The target here is a DUF2442 domain-containing protein from the bacterium Sulfobacillus thermosulfidooxidans, and the binder is a minibinder of 86 residues. The name DUF marks a domain whose function was unknown when its family was catalogued. Every structure and every outcome described below was computed from modelled interfaces, and nothing was measured in a laboratory.

Target sequence: MIPTVVQVYAQQNYLIVQFDDGKIVRWDASALRQIGGVFTKLQDDRVFVEELTVLNGSVAWSRDFDPDHCIDLDPLRLYTEGEIINVTKEPDSE

Starting design: QPPKELKRYTLTVTVEIDGETRTFRYNLLMDEDGTRARLLNIESLDGDDPDSVFHRLEVIAPGRFYLEIGRVVYDDLKLSDFERVN

In silico complex, binder last:
């Protein structure tokens, strides 16, 4: 199963990612922004926030919406590693 | 074809969720024809966490938009429903 991203936006160093099954995760992008290499442009807050989009069901940073020339993230990684934040079923389970 | 210049827009929507009136503001970068958009953030004007509910805002045709907030669906929003910023 490969989850499909339907919406994303940035919140400080986090990505708020919404999937087509209704799951919403908060994923910490701090380490990604510090990796270097092709990810170096993400250190610029304008790039990190304003080039962020959804391309072909994945989170991507792309100025021209070209999926062949963008930084993108594996949706499964975001789905599994992210902190689930839509807790309408268990608002005070602890 | 060269990419169109994106401008700043807002969309403000008031809905009823679980018997409560909620108001959200979507901040976007979008071209002037409404063909491509990127979400910058979502604000809750009621001071609560906007991310406690599902949000899906998509361009479905030039100048026509689909919005889902929780279980509420608007499937025929128009470019005129958005407000240009600056």
């Amino acid at each position: 199963m490969i989850p499909t991203v339907v919406q994303v936006y940035a919140q400080q160093n986090y990505l708020i990612v919404q999937f087509d099954d209704g799951k919403i995760v908060r994923w910490d992008a701090s380490a990604l922004r510090q990796i270097g290499g092709v990810f170096t442009k993400l250190q610029d807050d304008r790039v990190f926030v304003e080039e962020l989009t959804v391309l072909n069901g994945s989170v991507a940073w792309s100025r021209d919406f070209d999926p062949d020339h963008c930084i993108d993230l594996d949706p499964l990684r975001l789905y599994t590693e992210g902190e689930i934040i839509n807790v309408t079923k268990e608002p005070d389970s602890e | 074809q060269p990419p169109k210049e994106l401008k700043r827009y807002t969309l403000t929507v008031t809905v009823e969720i679980d018997g409560e009136t909620r108001t959200f503001r979507y901040n976007l970068l979008m071209d002037e024809d409404g063909t491509r958009a990127r979400l910058l953030n979502i604000e809750s004007l009621d001071g609560d966490d906007p991310d406690s509910v599902f949000h899906r805002l998509e361009v479905i045709a030039p100048g026509r938009f689909y919005l889902e907030i929780g279980r509420v669906v608007y499937d025929d929003l128009k470019l005129s429903d958005f407000e240009r910023v600056n």

The starting design sat across a surface of the target made of strands, loops and a short helical stretch. Its third strand held much of the interface. There, binder Arg38 reached the target's Glu50, Glu51, Ser62 and Arg63, hydrogen-bonding to their backbone, and also lay against Thr53 and Phe65. Binder Leu39 touched target Gln7 and Tyr9, Leu40 touched Glu50, and Asn41 and Ile42 both met Tyr9. Binder Arg36, in the loop before this strand, rested on target Phe65, while Leu29 on strand 2 met Glu50. On the other side, the loop residue Asp51 hydrogen-bonded to target Tyr9 and contacted Ile85, and Phe54 nestled among Val6, Gln18 and Gly22. On strand 4, the backbones of His55 and Leu57 hydrogen-bonded to target Gln18 and Gln7, with Arg56 against Val6 between them. This design was the first baseline.

The first variant carried the mutation Arg36 to Lys, in the loop leading into strand 3. It scored above the baseline and became the new one. The arginine had lain against the target's Phe65, and the lysine did the same. Both side chains are long and positively charged, so the character of the contact was kept. The listed contacts do not show why lysine was preferred.

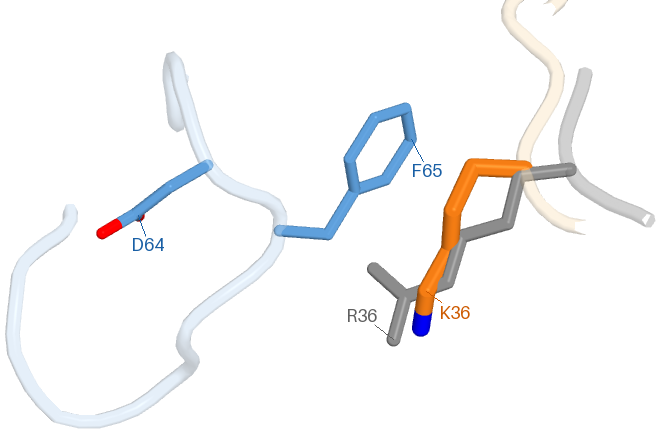
Close-up of Arg36 to Lys near target residues Asp64 and Phe65, with the old side chain in gray, the new one in orange and the target's residues in blue. Each close-up shows one of several predicted models, with close polar atoms joined by dashes; the description keeps to bonds found in a majority of the models.

The next variant carried Arg38 to Glu, in strand 3. The mutation was predicted to be strongly damaging, and the baseline kept its arginine. That arginine's side chain hydrogen-bonded to the backbone of target residues Glu50, Glu51, Ser62 and Arg63 and lay along Glu51, Arg63 and Phe65. With glutamate, the model settled on no dependable placement, so there are no new contacts to compare. The likely reason is charge: the mutation put a negative side chain where a positive one had sat beside two target glutamates.

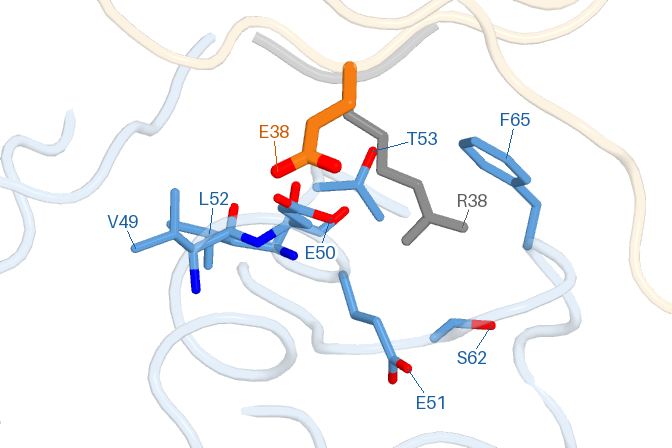
Close-up of Arg38 to Glu, with the variant laid onto the earlier design's pose, near target residues Glu50, Glu51, Ser62 and Phe65.

Lys36, the residue now carried in the baseline, was then replaced in a variant with the mutation Lys36 to Gln. The predicted effect was negative, and the lysine stayed. Glutamine still touched target Phe65, so that contact was not what separated the two. Elsewhere, the backbone hydrogen bond from binder Ser52 to target Asn86 disappeared. Glutamine is polar but uncharged, and loss of the positive charge may have contributed, which would agree with arginine and lysine both being workable here.

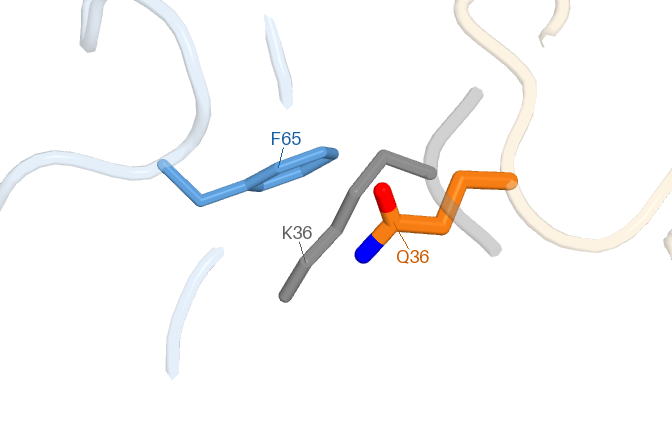
Close-up of Lys36 to Gln beside target residue Phe65.

A further variant carried Ser52 to Asn, in the loop between strands 3 and 4. It was predicted to be tolerated, scoring about level with the baseline, and was not carried forward. Serine's backbone had hydrogen-bonded to the target's Asn86, and asparagine's backbone did too. Because the bond comes from the backbone, a change between two small polar side chains could plausibly leave it untouched.

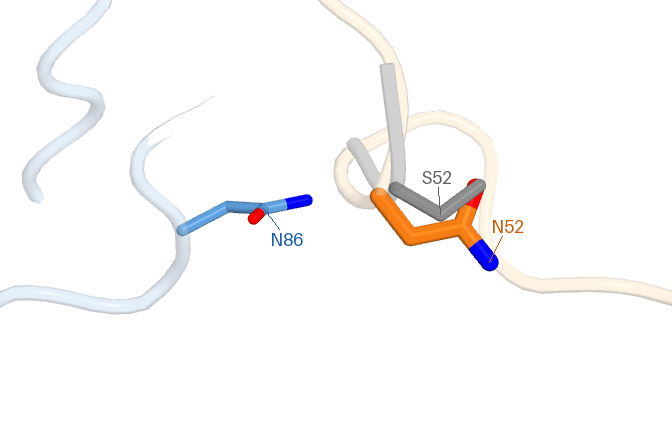
Close-up of Ser52 to Asn beside target residue Asn86.

The following variant carried Phe54 to Ile, in the loop just ahead of strand 4. It scored far below the baseline, so phenylalanine was retained. Phe54 had been in contact with target residues Val6, Gln18, Gly22 and Lys89. Ile54 met Ile24 and Asn86 instead, and the whole binder shifted. His55 gained a backbone hydrogen bond to target Gln7, but Leu29 lost Glu50, Lys36 lost Phe65, and Arg38 lost its hydrogen bond to the backbone of Glu51. Isoleucine is also nonpolar, but it is smaller and lacks an aromatic ring, so it probably could not fill the same place.

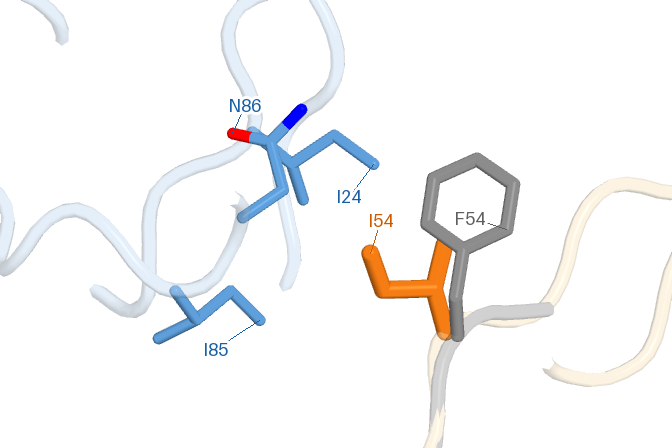
Close-up of Phe54 to Ile, with the old binder laid onto the new pose, near target residues Ile24, Ile85 and Asn86.

Strand 3 was changed once more in a variant carrying Arg38 to Ser. The mutation was predicted to be harmful, by a wide margin, and arginine remained in the baseline. The arginine's contacts were those already described: hydrogen bonds to the backbone of target residues 50, 51, 62 and 63, and a broad surface against Glu51, Arg63 and Phe65. The serine variant gave no reliable placement from which to read contacts. Serine is polar, but it is short and uncharged, and it probably cannot span the distance that arginine covers.

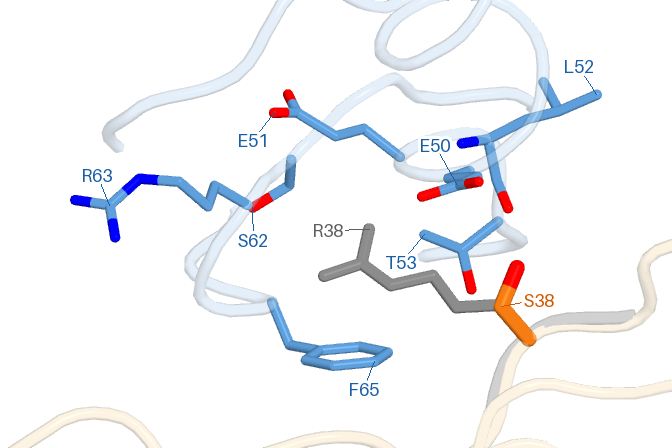
Close-up of Arg38 to Ser, with the variant laid onto the earlier design's pose, near target residues Glu50, Glu51, Ser62, Arg63 and Phe65.

The next variant carried Lys4 to Pro, in the loop near the binder's beginning. It was predicted to be advantageous, and it joined Lys36 in the new baseline. Lys4 had made no steady contact with the target. Pro4 lay against the target's Phe65, and its neighbor Pro3 came into contact with the target's Arg63 and Asp64. A nonpolar proline is a more natural partner for an aromatic ring than a charged lysine, which may account for part of the gain.

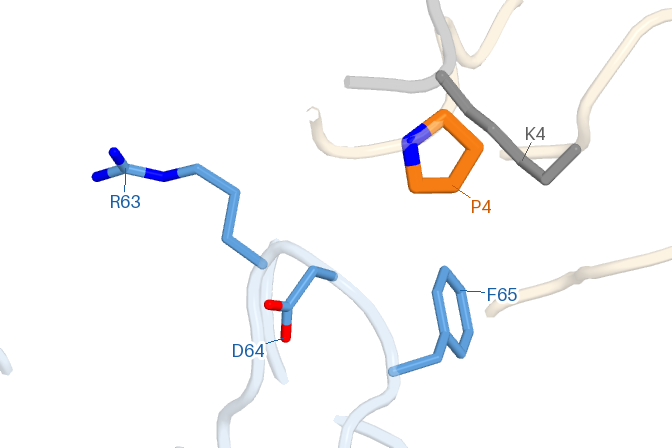
Close-up of Lys4 to Pro near target residues Arg63, Asp64 and Phe65.

Another variant carried Ile42 to Tyr, toward the end of strand 3. The mutation was predicted to be harmless, with a score about equal to the baseline's, and isoleucine was kept. Ile42 had touched the target's Tyr9. Tyr42 held that contact and added a hydrogen bond to target Gln18. The contacts do not explain why the extra bond brought no predicted benefit.

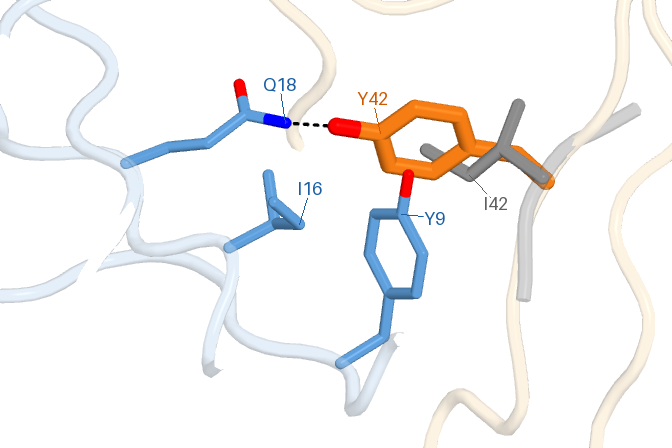
Close-up of Ile42 to Tyr near target residues Tyr9, Ile16 and Gln18.

The variant after that carried Arg38 to Gly. It scored far below the baseline, which went on with arginine. Here the model did place the binder, but in a different pose. Instead of arginine's hydrogen bonds to the backbone of Glu50, Ser62 and Arg63, and its contacts with Glu51, Thr53, Arg63 and Phe65, Gly38 only grazed the target's Ile24, Ile85, Asn86 and Val87. Glycine has no side chain with which to replace any of arginine's interactions, and that absence is the simplest explanation.

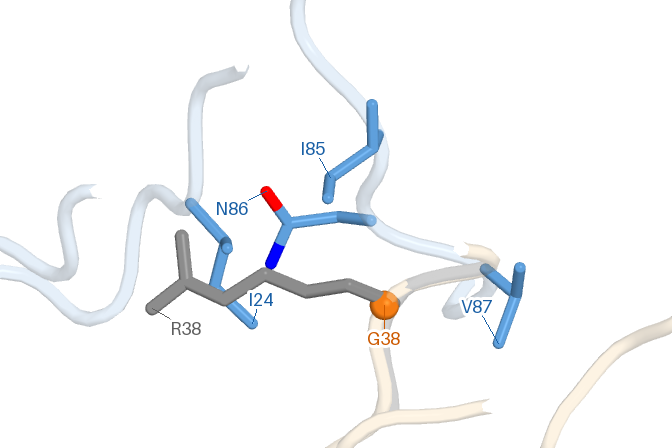
Close-up of Arg38 to Gly, with the old binder laid onto the new pose, near target residues Ile24, Ile85, Asn86 and Val87.

Next came a variant carrying Leu39 to Tyr, also in strand 3. The predicted effect was strongly negative, and leucine stayed. Leu39 had been in contact with target Gln7 and Tyr9. With tyrosine, no trustworthy placement emerged, so its contacts cannot be described. Tyrosine is larger than leucine and carries a polar hydroxyl, and one or both of these differences may have been poorly accommodated.

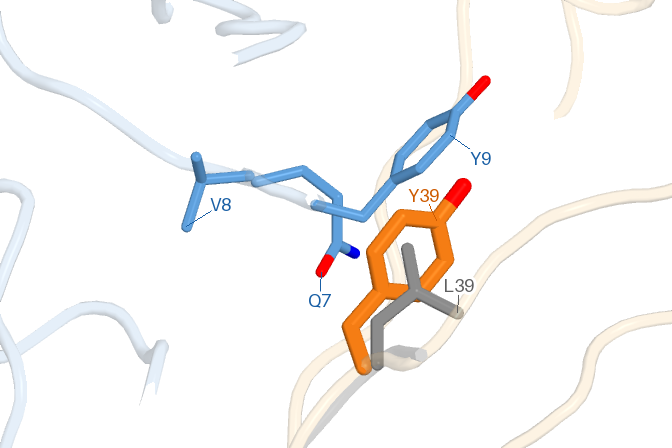
Close-up of Leu39 to Tyr, with the variant laid onto the earlier design's pose, near target residues Gln7, Val8 and Tyr9.

A variant carrying Leu57 to Ala, in strand 4, followed. It was predicted to be harmful, though not among the most severe cases, and leucine was kept. The backbone hydrogen bond from position 57 to the target's Gln7 was present before and after. Elsewhere, binder Asp51 gained contact with target Ile16, while Pro3 lost Asp64. Since the bond survived, the loss may reflect alanine's much smaller nonpolar side chain.

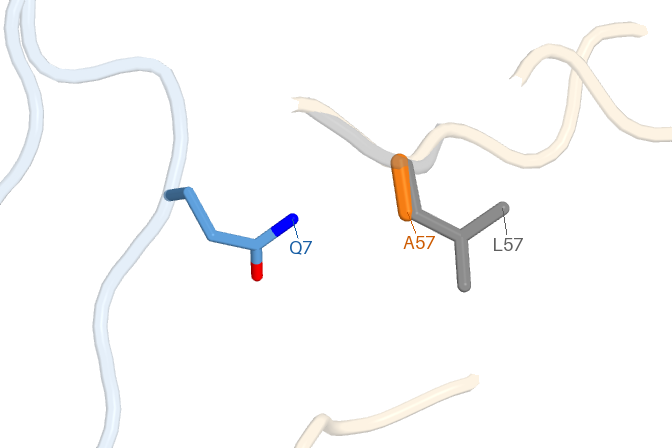
Close-up of Leu57 to Ala beside target residue Gln7.

The neighboring position was altered in a variant carrying Arg56 to Thr. The mutation was predicted to be severely damaging, and the baseline kept arginine. Arg56 had lain against the target's Val6, whereas Thr56 made only a faint contact with Gln7. Two contacts appeared elsewhere, Leu40 with target Val49 and a backbone hydrogen bond from His55 to Gln7, but they did not make up for the change. Threonine is shorter and uncharged, so it probably offers too little reach to replace arginine.

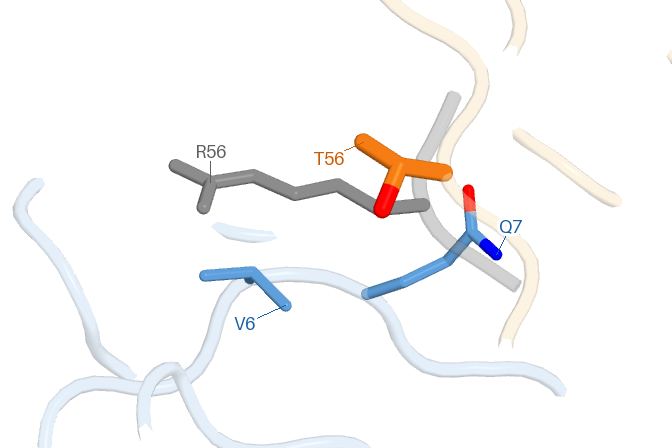
Close-up of Arg56 to Thr near target residues Val6 and Gln7.

Strand 4 was also the site of a variant carrying Leu57 to Ile. It scored about the same as the baseline and was not adopted. The backbone hydrogen bond to target Gln7 was again unchanged. Isoleucine matches leucine in size and nonpolar character, which fits its being tolerated where the smaller alanine was not.

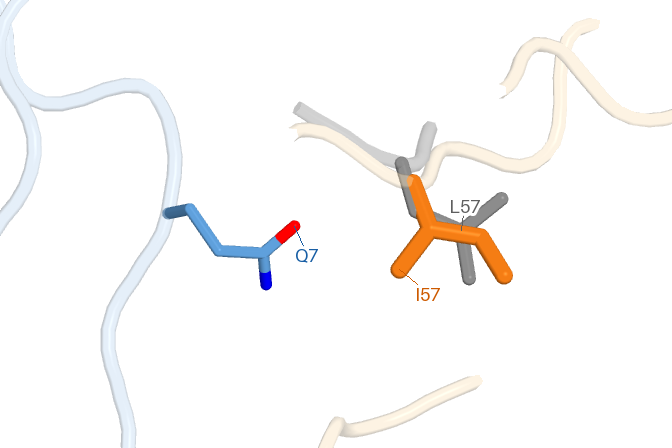
Close-up of Leu57 to Ile beside target residue Gln7.

The next variant carried Ile42 to Pro in strand 3. The predicted effect was positive, and Pro42 joined Pro4 and Lys36 in the baseline. Proline held the contact with target Tyr9 that isoleucine had made. Around it, Asp51 exchanged target Ile85 for Ile16, Phe54 added Ile24, and Arg38 gave up its side-chain contacts with Thr53 and Arg63. Proline's compact nonpolar ring may suit the aromatic Tyr9, although the accompanying rearrangements could matter as much.

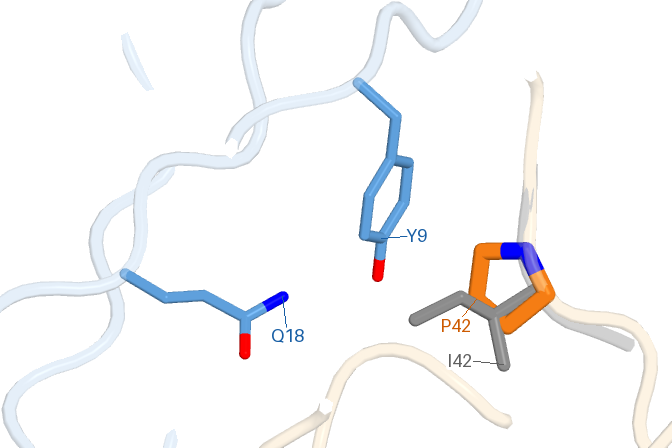
Close-up of Ile42 to Pro near target residues Tyr9 and Gln18.

One position earlier, a variant carried Asn41 to Pro. It scored far below the baseline, which retained asparagine. Asn41 had only lightly touched the target's Tyr9, while Pro41 met Ala10 and Val49. Against those new contacts, Arg38 lost its hydrogen bond to the backbone of Glu51, Asp51 lost Ile16, and Phe54 lost Gln18. Proline has no backbone N-H to donate and restricts the chain, so a second one beside Pro42 may have disturbed the strand that holds Arg38.

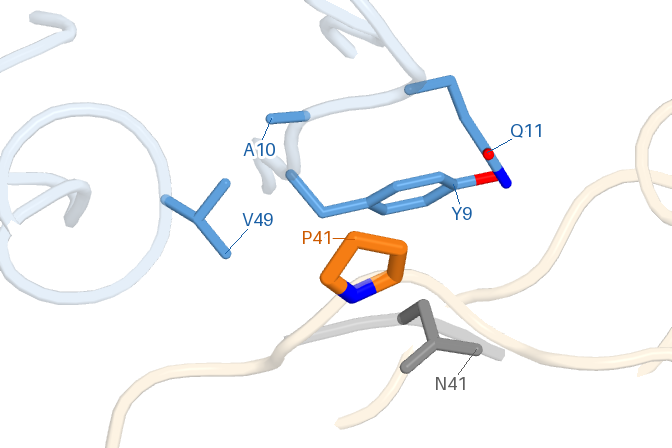
Close-up of Asn41 to Pro near target residues Tyr9, Ala10, Gln11 and Val49.

The last variant carried Leu6 to Tyr, in the loop near the binder's beginning. The mutation was predicted to be highly damaging, and leucine stayed. Leu6 had touched the target's Phe65, and Tyr6 did as well. However, Pro4 lost its own contact with Phe65, and Phe54 lost Gly22. The bulkier tyrosine may have crowded out its neighbor Pro4.

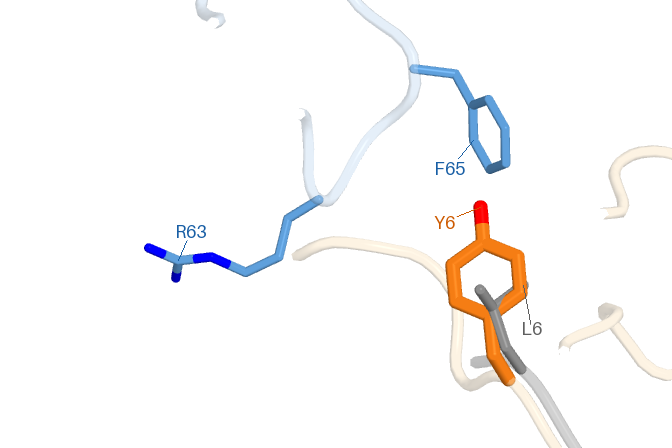
Close-up of Leu6 to Tyr near target residues Arg63 and Phe65.

The best design overall was therefore the baseline with three mutations, Lys4 to Pro, Arg36 to Lys and Ile42 to Pro, and it was predicted to score far above the starting design.

Final design: QPPPELKRYTLTVTVEIDGETRTFRYNLLMDEDGTKARLLNPESLDGDDPDSVFHRLEVIAPGRFYLEIGRVVYDDLKLSDFERVN

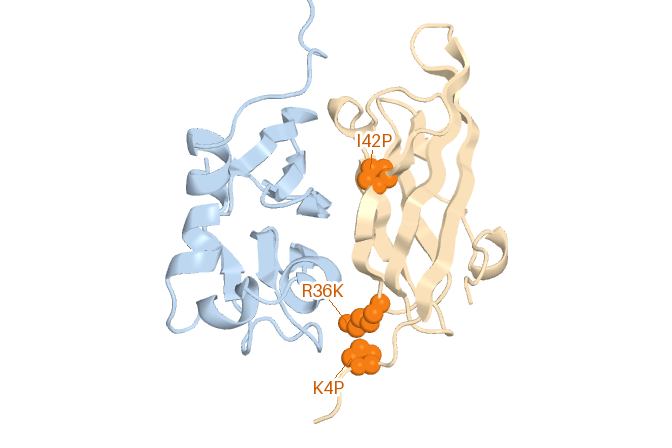
The whole final complex, with the target in pale blue, the binder in pale orange, and the side chains at positions 4, 36 and 42 that differ from the start shown as orange spheres.

Taken together, the predictions favored a binder that meets this target with a long, positively charged side chain at position 38. Its hydrogen bonds to the backbone around target residues 50, 51, 62 and 63 were not replaced by glutamate, serine or glycine, all of which were strongly disfavored. Position 56 also favored arginine over the short threonine, against target Val6. At position 36, beside target Phe65, lysine was preferred to arginine and to uncharged glutamine, so a positive charge seems useful there, though the reason for lysine's edge is unclear.

The nonpolar positions were more particular about shape. Position 54 favored phenylalanine over isoleucine among target residues Val6, Gln18 and Gly22, and positions 6 and 39 favored leucine over tyrosine. Position 57 accepted leucine or isoleucine but not alanine, while its backbone bond to target Gln7 held throughout. Against target Phe65, proline was favored over lysine at position 4. Against Tyr9, position 42 took isoleucine or tyrosine equally and did best with proline, yet proline at neighboring position 41 was strongly disfavored, so that residue's benefit depends on its exact place. Position 52 accepted serine or asparagine, with its backbone meeting Asn86. Leu29, Leu40, Asp51 and His55 also touched the target but were never varied, so their importance remains untested.

For this target, then, the predictions advise against removing or reversing the charge at position 38, shortening the side chains at 54, 56 or 57, or placing tyrosine at 6 or 39. Whether the final design binds at all is a question only an experiment can answer.